What makes a minibinder better against 3-hydroxybutyryl-CoA dehydratase?

The target is 3-hydroxybutyryl-CoA dehydratase, from the Terrabacteria group; the stretch used here may be a single domain of it.

Target sequence: MERAYLYLSEFNLGDTYTTLSKTVTETDVALFAGISGDMNPIHTDQVYAESLPFGMRIAHGLLGASIATGLWGRMGLVDGSTIAALNTAWKFIGAIKIGDTIHCEVTVAGISRSSSKPDRGIITLEYKILNQNGDLCQTGEMSSMMWWEEPANNA
Starting minibinder, 64 residues: MKSTLTAEDLNSPVRFKHKGEVREAILKAIGRDSSGRLKAVTFLLRDGRQVTYRSSKIEIELLN

Folding the sequences together gives this model.
């Protein structure tokens, strides 16, 4: 039986992953507001949000980004091979409303092996967050340092 | 076996064959190479473990 996670050398450019779905709940948004301190009424005040273009409370853009990386992570493909996050950038295209169900399309956009420390390298993943209607909500990019390959035993 | 698995098929019960063994599981995730061929499939097994198989040899049947 093979291990559940992959080392960086086992990914290829253009590999694309479709994640599980998650419904974004009022509880998710309230918890993120509490943890982040972002209490903007567009996320927290239903009566206020009803007067705005979306007509209801929406998720924080950064909550959407956080959920996307979590959905990727729940696939288990990098549980044993991730060293650290390096950078991320996101575009917020459409709102995620409370009650929306989202999933991600995740594409391997970059792979590089460290020349100075060849046991590791950098993966760049591109994210598309899509709702239940197929609408694009967010796009993003995250670069992470990963172990290149399984360490040799008894070498 | 359905070679065009999509996001709509996730969380569906499936039967899959790997190395001669037929098992039932819940389809959790799919990965494809740039030509659209399956490269990885993640299953939730009956014992609660998630496993990812990194082979195009996996035969998968959606259970209705």
């Amino acid at each position: 039986m093979e291990r559940a996670y992959l080392y960086l050398s086992e990914f290829n450019l253009g590999d694309t992953y479709t994640t599980l779905s998650k419904t974004v709940t009022e509880t998710d948004v309230a918890l993120f507001a509490g943890i982040s301190g972002d209490m903007n009424p567009i996320h927290t005040d239903q009566v206020y949000a009803e007067s705005l273009p979306f007509g209801m409370r929406i998720a924080h853009g950064l909550l959407g980004a956080s959920i996307a990386t979590g959905l990727w992570g729940r696939m288990g493909l990098v549980d044993g091979s991730t060293i650290a996050a390096l950078n991320t950038a996101w575009k917020f295209i459409g709102a995620i409303k409370i009650g929306d169900t989202i999933h991600c399309e995740v594409t391997v956009a970059g792979i590089s092996r460290s020349s100075s420390k060849p046991d590791r390298g950098i993966i760049t993943l591109e994210y598309k967050i899509l709702n239940q209607n197929g609408d694009l909500c967010q796009t993003g990019e995250m670069s992470s340092m990963m172990w290149w390959e399984e360490p040799a035993n008894n070498a | 076996m359905k070679s065009t698995l999509t996001a709509e098929d996730l969380n569906s019960p499936v039967r899959f064959k790997h190395k001669g063994e037929v098992r039932e599981a819940i389809l959790k995730a799919i990965g494809r190479d740039s030509s659209g061929r399956l490269k990885a499939v993640t299953f939730l097994l009956r014992d609660g473990r998630q496993v990812t198989y990194r082979s195009s040899k996996i035969e998968i049947e959606l259970l209705n």

Every structure and every binding outcome below is computed by a model; nothing here has been measured.

Round 1 takes the starting design as the baseline and makes two mutations, A29Q and K39M. On this prediction, the pair makes binding weaker, so the baseline stays. In the baseline, binder A29 on strand 2 sits against target M75, and binder K39 on strand 3 packs on target D15 and forms a salt bridge with it. The model gives no reliable placement for the double mutant, so its new contacts can't be read. One likely factor is that methionine has no charge to offer D15, but the two mutations aren't separated here.

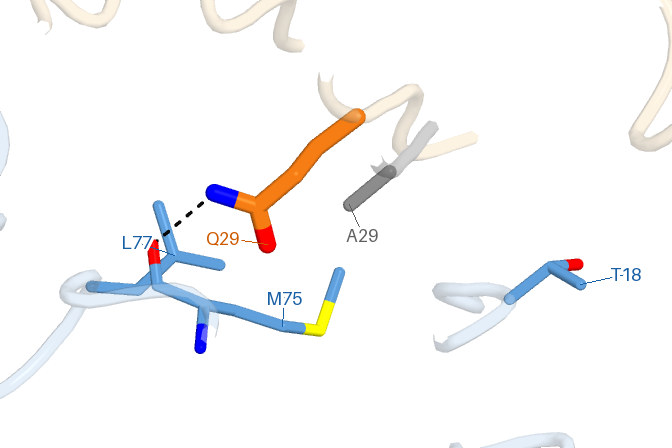
Close-up of A29Q with target residues T18, M75 and L77; the old side chain is gray, the new one orange and the target blue. These views use one predicted model apiece and draw its polar contacts as dashes; the description keeps to bonds found in a majority of the models.

Round 2 tests K39V alone. For this binder, it is predicted to be binding-neutral, and the baseline is kept. The salt bridge from K39 to target D15 disappears, and V39 only grazes that residue. Binder R54 also no longer sits near target R3, which has the same charge. Perhaps easing that repulsion makes up for the lost salt bridge, though the contacts alone can't settle it.

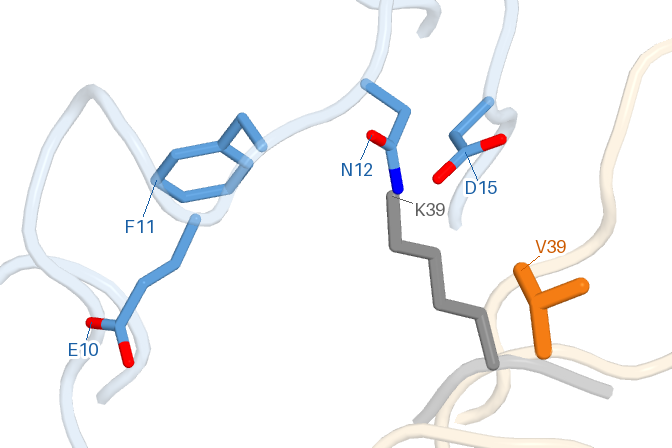
Close-up of K39V with target residues E10, F11, N12 and D15.

Round 3 combines A7F and S34E. Verdict from the model: an impaired binder, so the baseline doesn't move. A7 is in a loop near the binder's start and rests on target H103, while S34, in the loop after strand 2, just reaches target G14. The variant's pose is too uncertain to show what replaces those contacts. Phenylalanine is much bulkier than alanine, and glutamate brings negative charge close to target D15, so either could plausibly hurt.

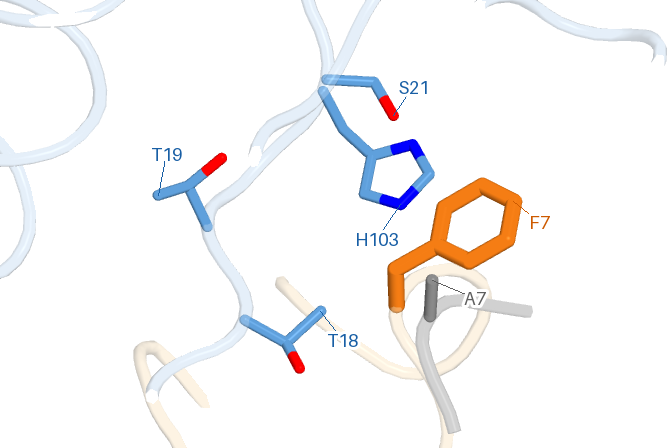
Close-up of A7F with target residues T18, T19, S21 and H103.

Round 4 is a single mutation on strand 2, R32V. Binding is predicted to improve, and V32 joins the baseline. The listed contact is the same before and after: the backbone of residue 32 hydrogen-bonds with the backbone of target T16, and neither side chain has a contact of its own. The contacts therefore don't explain the gain. A fair inference is that valine, which is branched right next to the backbone, suits a strand better than arginine does.

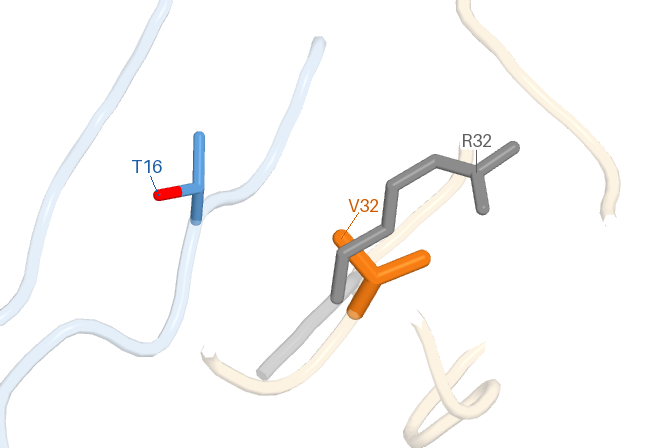
Close-up of R32V with target residue T16.

Round 5 brings T4N, I30V and S34A together. On this prediction, the trio makes binding stronger, and all three mutations are carried forward. Residue 4 has no steady contact with the target in either version. Residue 30, on strand 2, keeps its backbone pairing with target T18. At position 34, a serine that only brushes target G14 and D15 becomes an alanine that packs on G14, perhaps because a small nonpolar side chain fits snugly against glycine. Binder Q50 also gains a hydrogen bond to target R74. Which mutation deserves the credit is unknown.

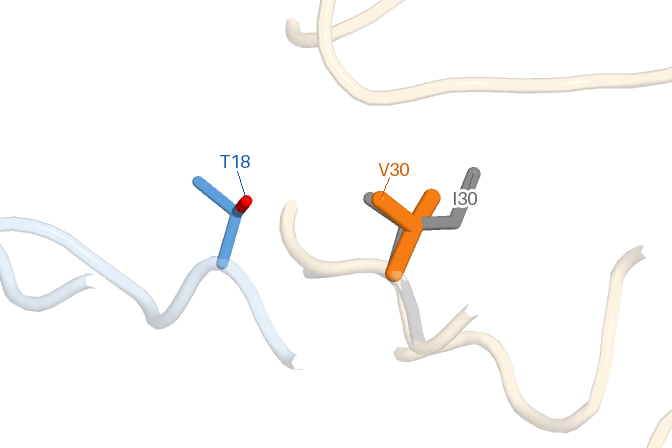
Close-up of I30V with target residue T18.

Round 6 changes three positions: A40F, R54G and K57I. The model's verdict is a badly impaired binder, and the baseline stays. A40 on strand 3 packs on target L77, and K57, in a loop, packs on target E2. R54 on strand 4 does more: it packs on target L6, forms a salt bridge with target E10 and hydrogen-bonds to the backbone of target R3, even though R3 carries the same charge. The variant has no dependable pose. Glycine has no side chain to do any of R54's work, which probably matters, but the other two mutations may share the blame.

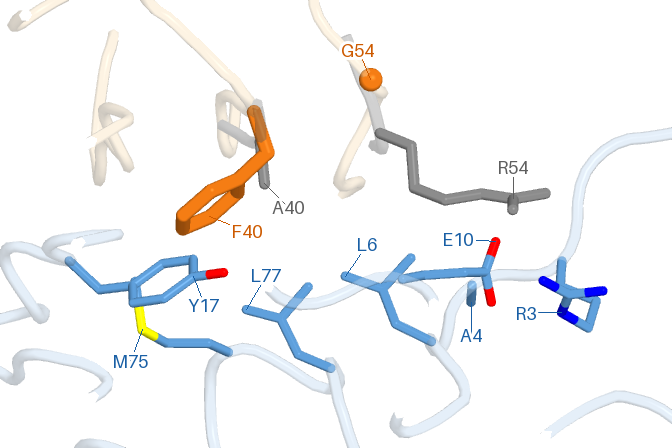
Close-up of R54G and A40F with target residues R3, A4, L6, E10, Y17, M75 and L77.

Round 7 returns to strand 2 with V32A alone. For this binder, the mutation is predicted to hinder binding severely, and V32 is retained. The backbone pairing with target T16 survives, but contacts disappear elsewhere: A7 on target T18, A34 on target G14 and K57 on target E2. Alanine is smaller than valine and less at home in a strand, so the strand may be less well held, with effects that spread beyond it.

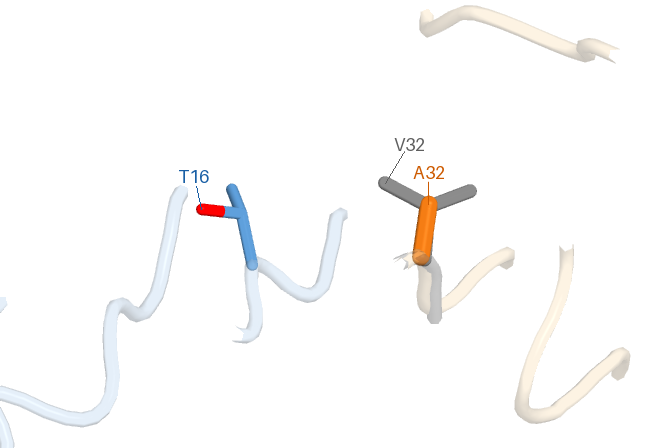
Close-up of V32A with target residue T16.

Round 8 makes four mutations at once: V32K, A34K, Q50L and K57V. Binding is predicted to hold at about the same level, so the baseline is unchanged. K32 keeps the backbone pairing with target T16, K34 still packs on G14, and V57 still packs on E2. L50 keeps its packing on target L20 but loses the hydrogen bond to R74, as leucine has no polar group to make one. A7 also loses its contact with T18. Gains and losses may be cancelling out within the set.

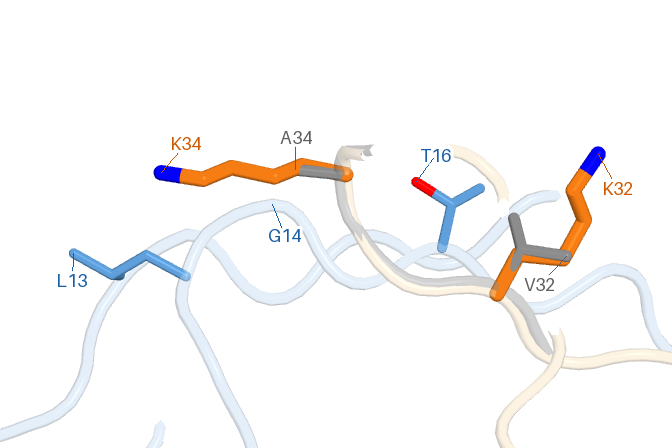
Close-up of V32K and A34K with target residues L13, G14 and T16.

Round 9 pairs L10I with V22I. On this prediction, binding becomes stronger, and both mutations enter the baseline. Residue 10, in the loop before strand 1, packs on target T18 as leucine and still does as isoleucine. Residue 22, on strand 2, has no steady target contact either way. Elsewhere, R54 gains packing on target A4 while Q50 loses its hydrogen bond to R74. That mixed picture doesn't clearly account for the improvement, and the two mutations can't be told apart.

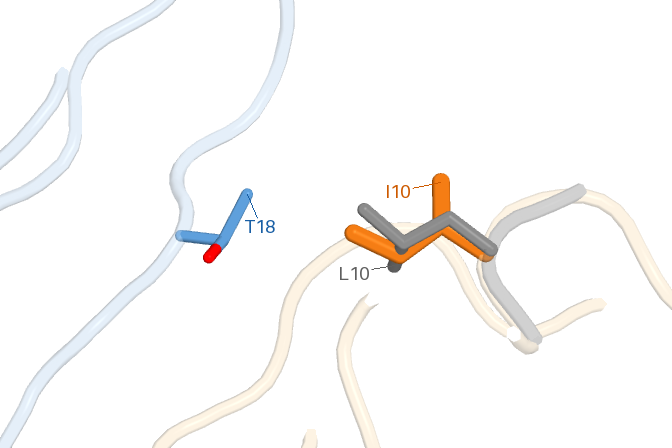
Close-up of L10I with target residue T18.

Round 10 is L63I, near the end of the binder on strand 5. The model calls it an equivalent binder, and the baseline stays. Neither side chain has a steady contact with the target. The swap also trades one nonpolar side chain for another of the same size, so a flat result is unsurprising.

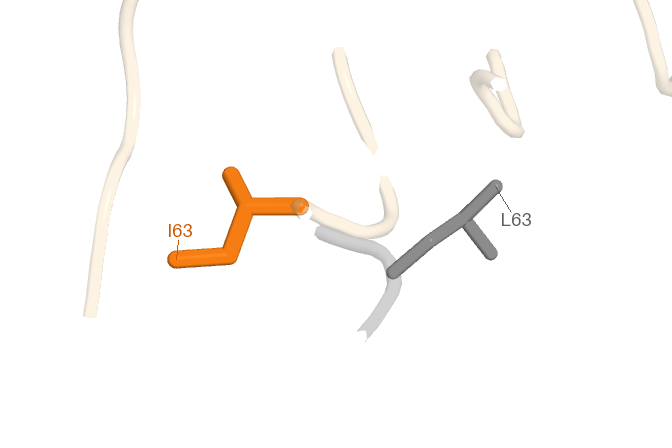
Close-up of L63I, with no target residue close enough to be drawn.

Round 11 groups A7H, K28I and G31S. For this binder, the group is predicted to hinder binding strongly, and none of it is kept. In the baseline, A7 packs on target T18, K28 on strand 2 packs on target L20, and G31 lightly touches target T16, Y17 and M75. The variant's pose is too unsure to trace new contacts. Histidine and serine are both larger than the residues they replace, so crowding is a reasonable suspicion, but no single mutation can be blamed.

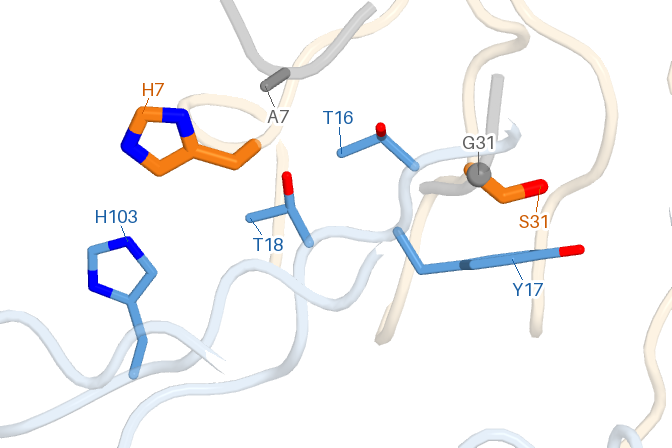
Close-up of G31S and A7H with target residues T16, Y17, T18 and H103.

Round 12 tests Q50L by itself. Binding is predicted to be no different, and Q50 stays in the baseline. This strand 4 glutamine lightly touches target L20 and R74; the leucine packs on L20 instead. Nonpolar leucine suits L20 but offers nothing polar to R74, which may be why the change roughly evens out.

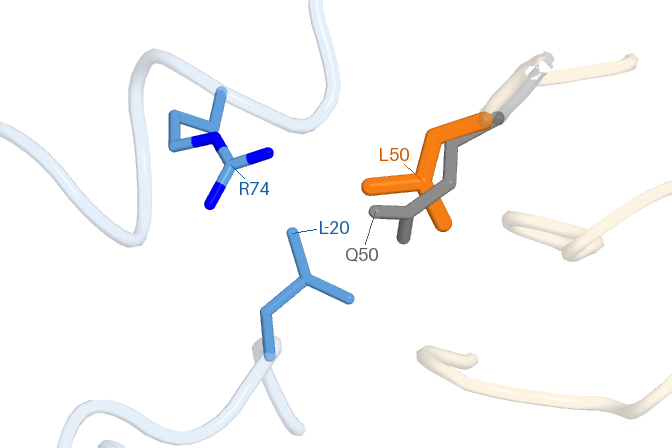
Close-up of Q50L with target residues L20 and R74.

Round 13 combines L27A, T42V, S56D and L63I. Binding is predicted to improve, and all four mutations are carried forward. Only position 42, on strand 3, touches the target directly: threonine grazes target M75, while valine packs on it, as expected when a nonpolar side chain meets another. Residues 27, 56 and 63 have no steady target contact before or after. A29 also gains packing on target L20, and T52 on target A4. L63I was neutral when tested alone, but the other three aren't separated.

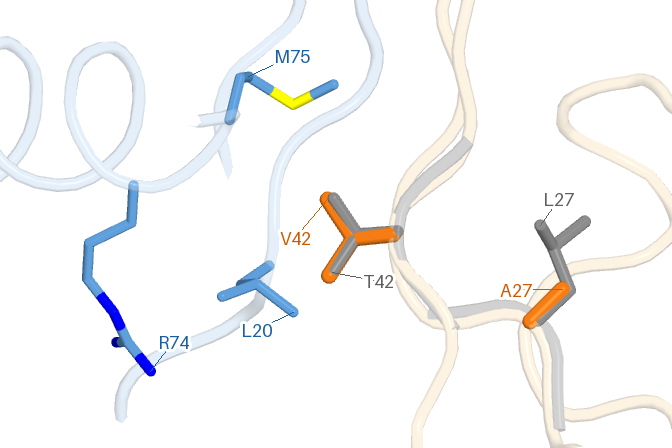
Close-up of T42V and L27A with target residues L20, R74 and M75.

Round 14 is K39Y alone. On this prediction, binding becomes far weaker, and the lysine stays. K39 now does several jobs: it packs on target D15 and forms a salt bridge with it, and it hydrogen-bonds to target N12 and to the backbone of target E10. No trustworthy pose emerges for the tyrosine. It is bulky and has no positive charge for D15, which probably explains much of the loss.

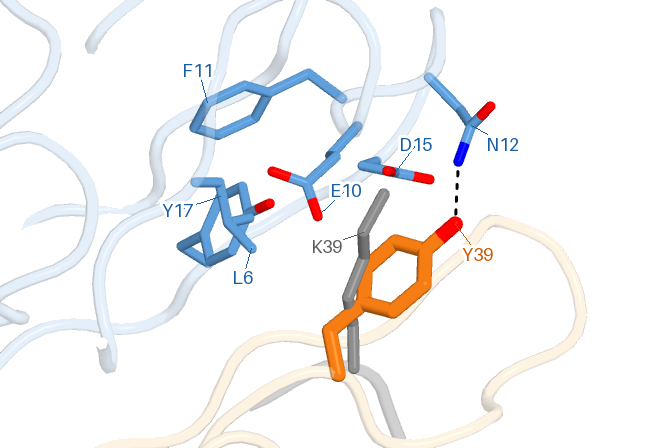
Close-up of K39Y with target residues L6, E10, F11, N12, D15 and Y17.

Round 15 pairs A34K with Q50L. The model's verdict is an equivalent binder, so the baseline holds. K34 packs on target G14 just as A34 does, and residue 50 lightly touches L20 and R74 in both versions. K28 loses its packing on L20, without a visible penalty. Position 34 seems open enough for a long side chain.

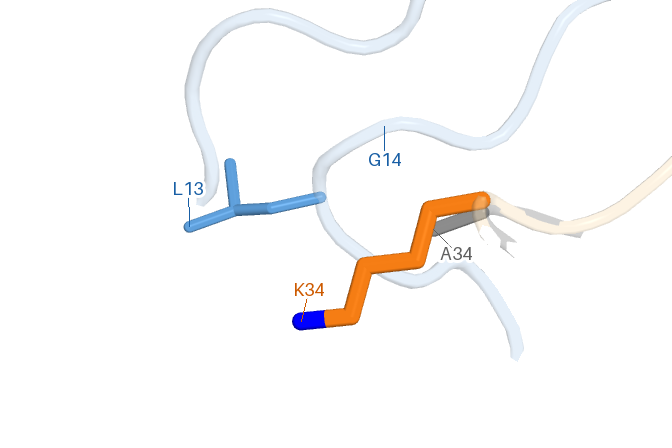
Close-up of A34K with target residues L13 and G14.

Round 16 changes four positions: I10M, V32L, D33L and K39R. For this binder, the set is predicted to hinder binding, and the baseline is retained. M10 loses the packing on target T18. L32 keeps the backbone pairing with T16, and L33 brushes target N12 and D15. R39 keeps its hydrogen bond to the backbone of E10 and packs on target L6, but it loses the salt bridge with D15 and the hydrogen bond to N12. The backbone of A34 gains a hydrogen bond to D15. Arginine has lysine's charge but a different shape, so charge alone may not be enough at position 39.

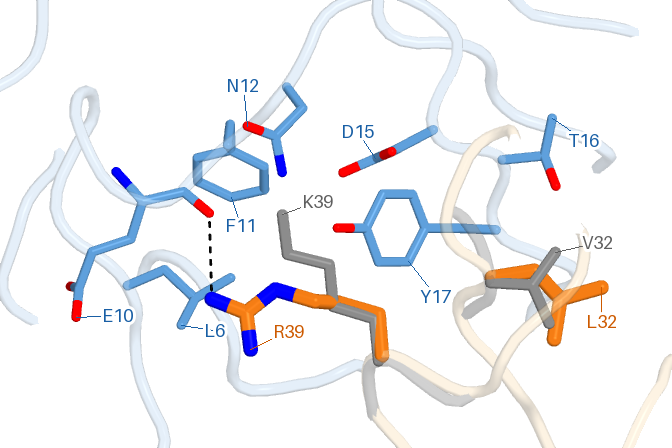
Close-up of K39R and V32L with target residues L6, E10, F11, N12, D15, T16 and Y17.

Round 17 puts aspartate at two places, V42D and R54D. Binding is predicted to worsen greatly, and the baseline stands. V42 packs on target M75; R54 packs on target A4 and L6 and forms a salt bridge with E10. The variant has no reliable pose. Aspartate would put a charge against nonpolar M75 and a negative charge near negative E10, both plausible causes, though the round can't divide the loss between them.

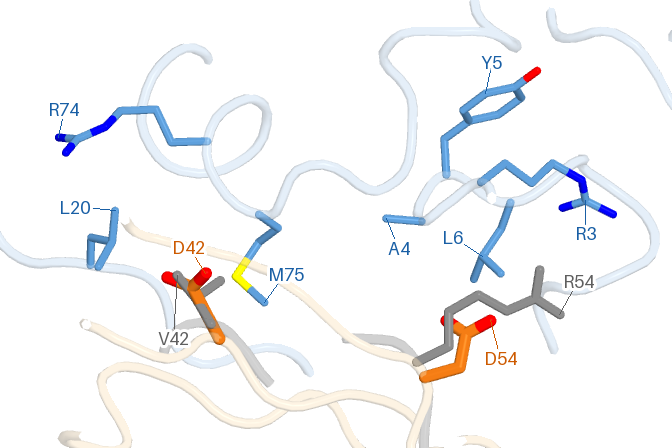
Close-up of V42D and R54D, laid onto the earlier design's pose, with target residues R3, A4, Y5, L6, L20, R74 and M75.

The best design overall is the one from round 13, predicted to bind far better than the starting design. It carries T4N, L10I, V22I, L27A, I30V, R32V, S34A, T42V, S56D and L63I.

Final sequence: MKSNLTAEDINSPVRFKHKGEIREAIAKAVGVDASGRLKAVVFLLRDGRQVTYRSDKIEIELIN

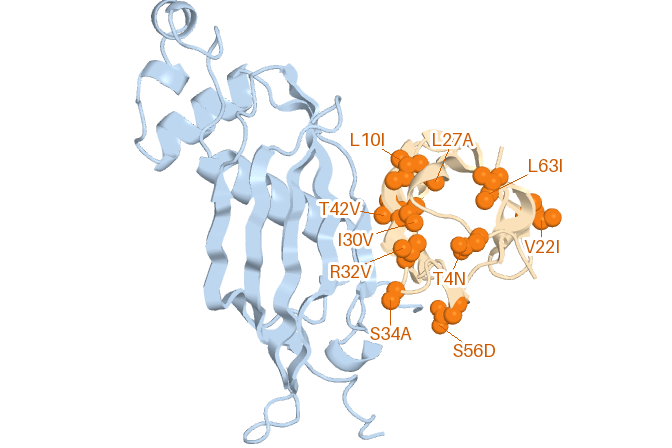
The whole final complex, with the target pale blue, the binder pale orange and the side chains that differ from the start as orange spheres.

So what does this target want from a binder? The predictions favor a strand 2 that pairs with the target through its backbone, V30 with T18 and V32 with T16. Valine is the best choice seen at 32. Alanine there is clearly poor, while lysine was tolerated as part of a set.

They also favor positive side chains facing the target's acidic residues: K39 toward D15 and R54 toward E10. Lysine at 39 is the safer choice, since tyrosine alone does great harm, and methionine and arginine both appear in weaker combinations. Valine was neutral there in the starting design, so the salt bridge isn't always decisive. Replacing R54 with glycine or aspartate coincided with large losses, always alongside other mutations.

Around M75, L77 and L20, small or nonpolar side chains look right: A29, A40 and V42. Bulk at 40 and charge at 42 are best avoided, though neither was tested alone. Keep position 7 small, as phenylalanine and histidine both appear only in losing groups. Isoleucine at 10 looks suitable against T18. Positions 34 and 50 are more forgiving: lysine at 34 was tolerated in combination, and leucine at 50 was neutral even alone. Glutamate at 34, near D15, is a poorer bet.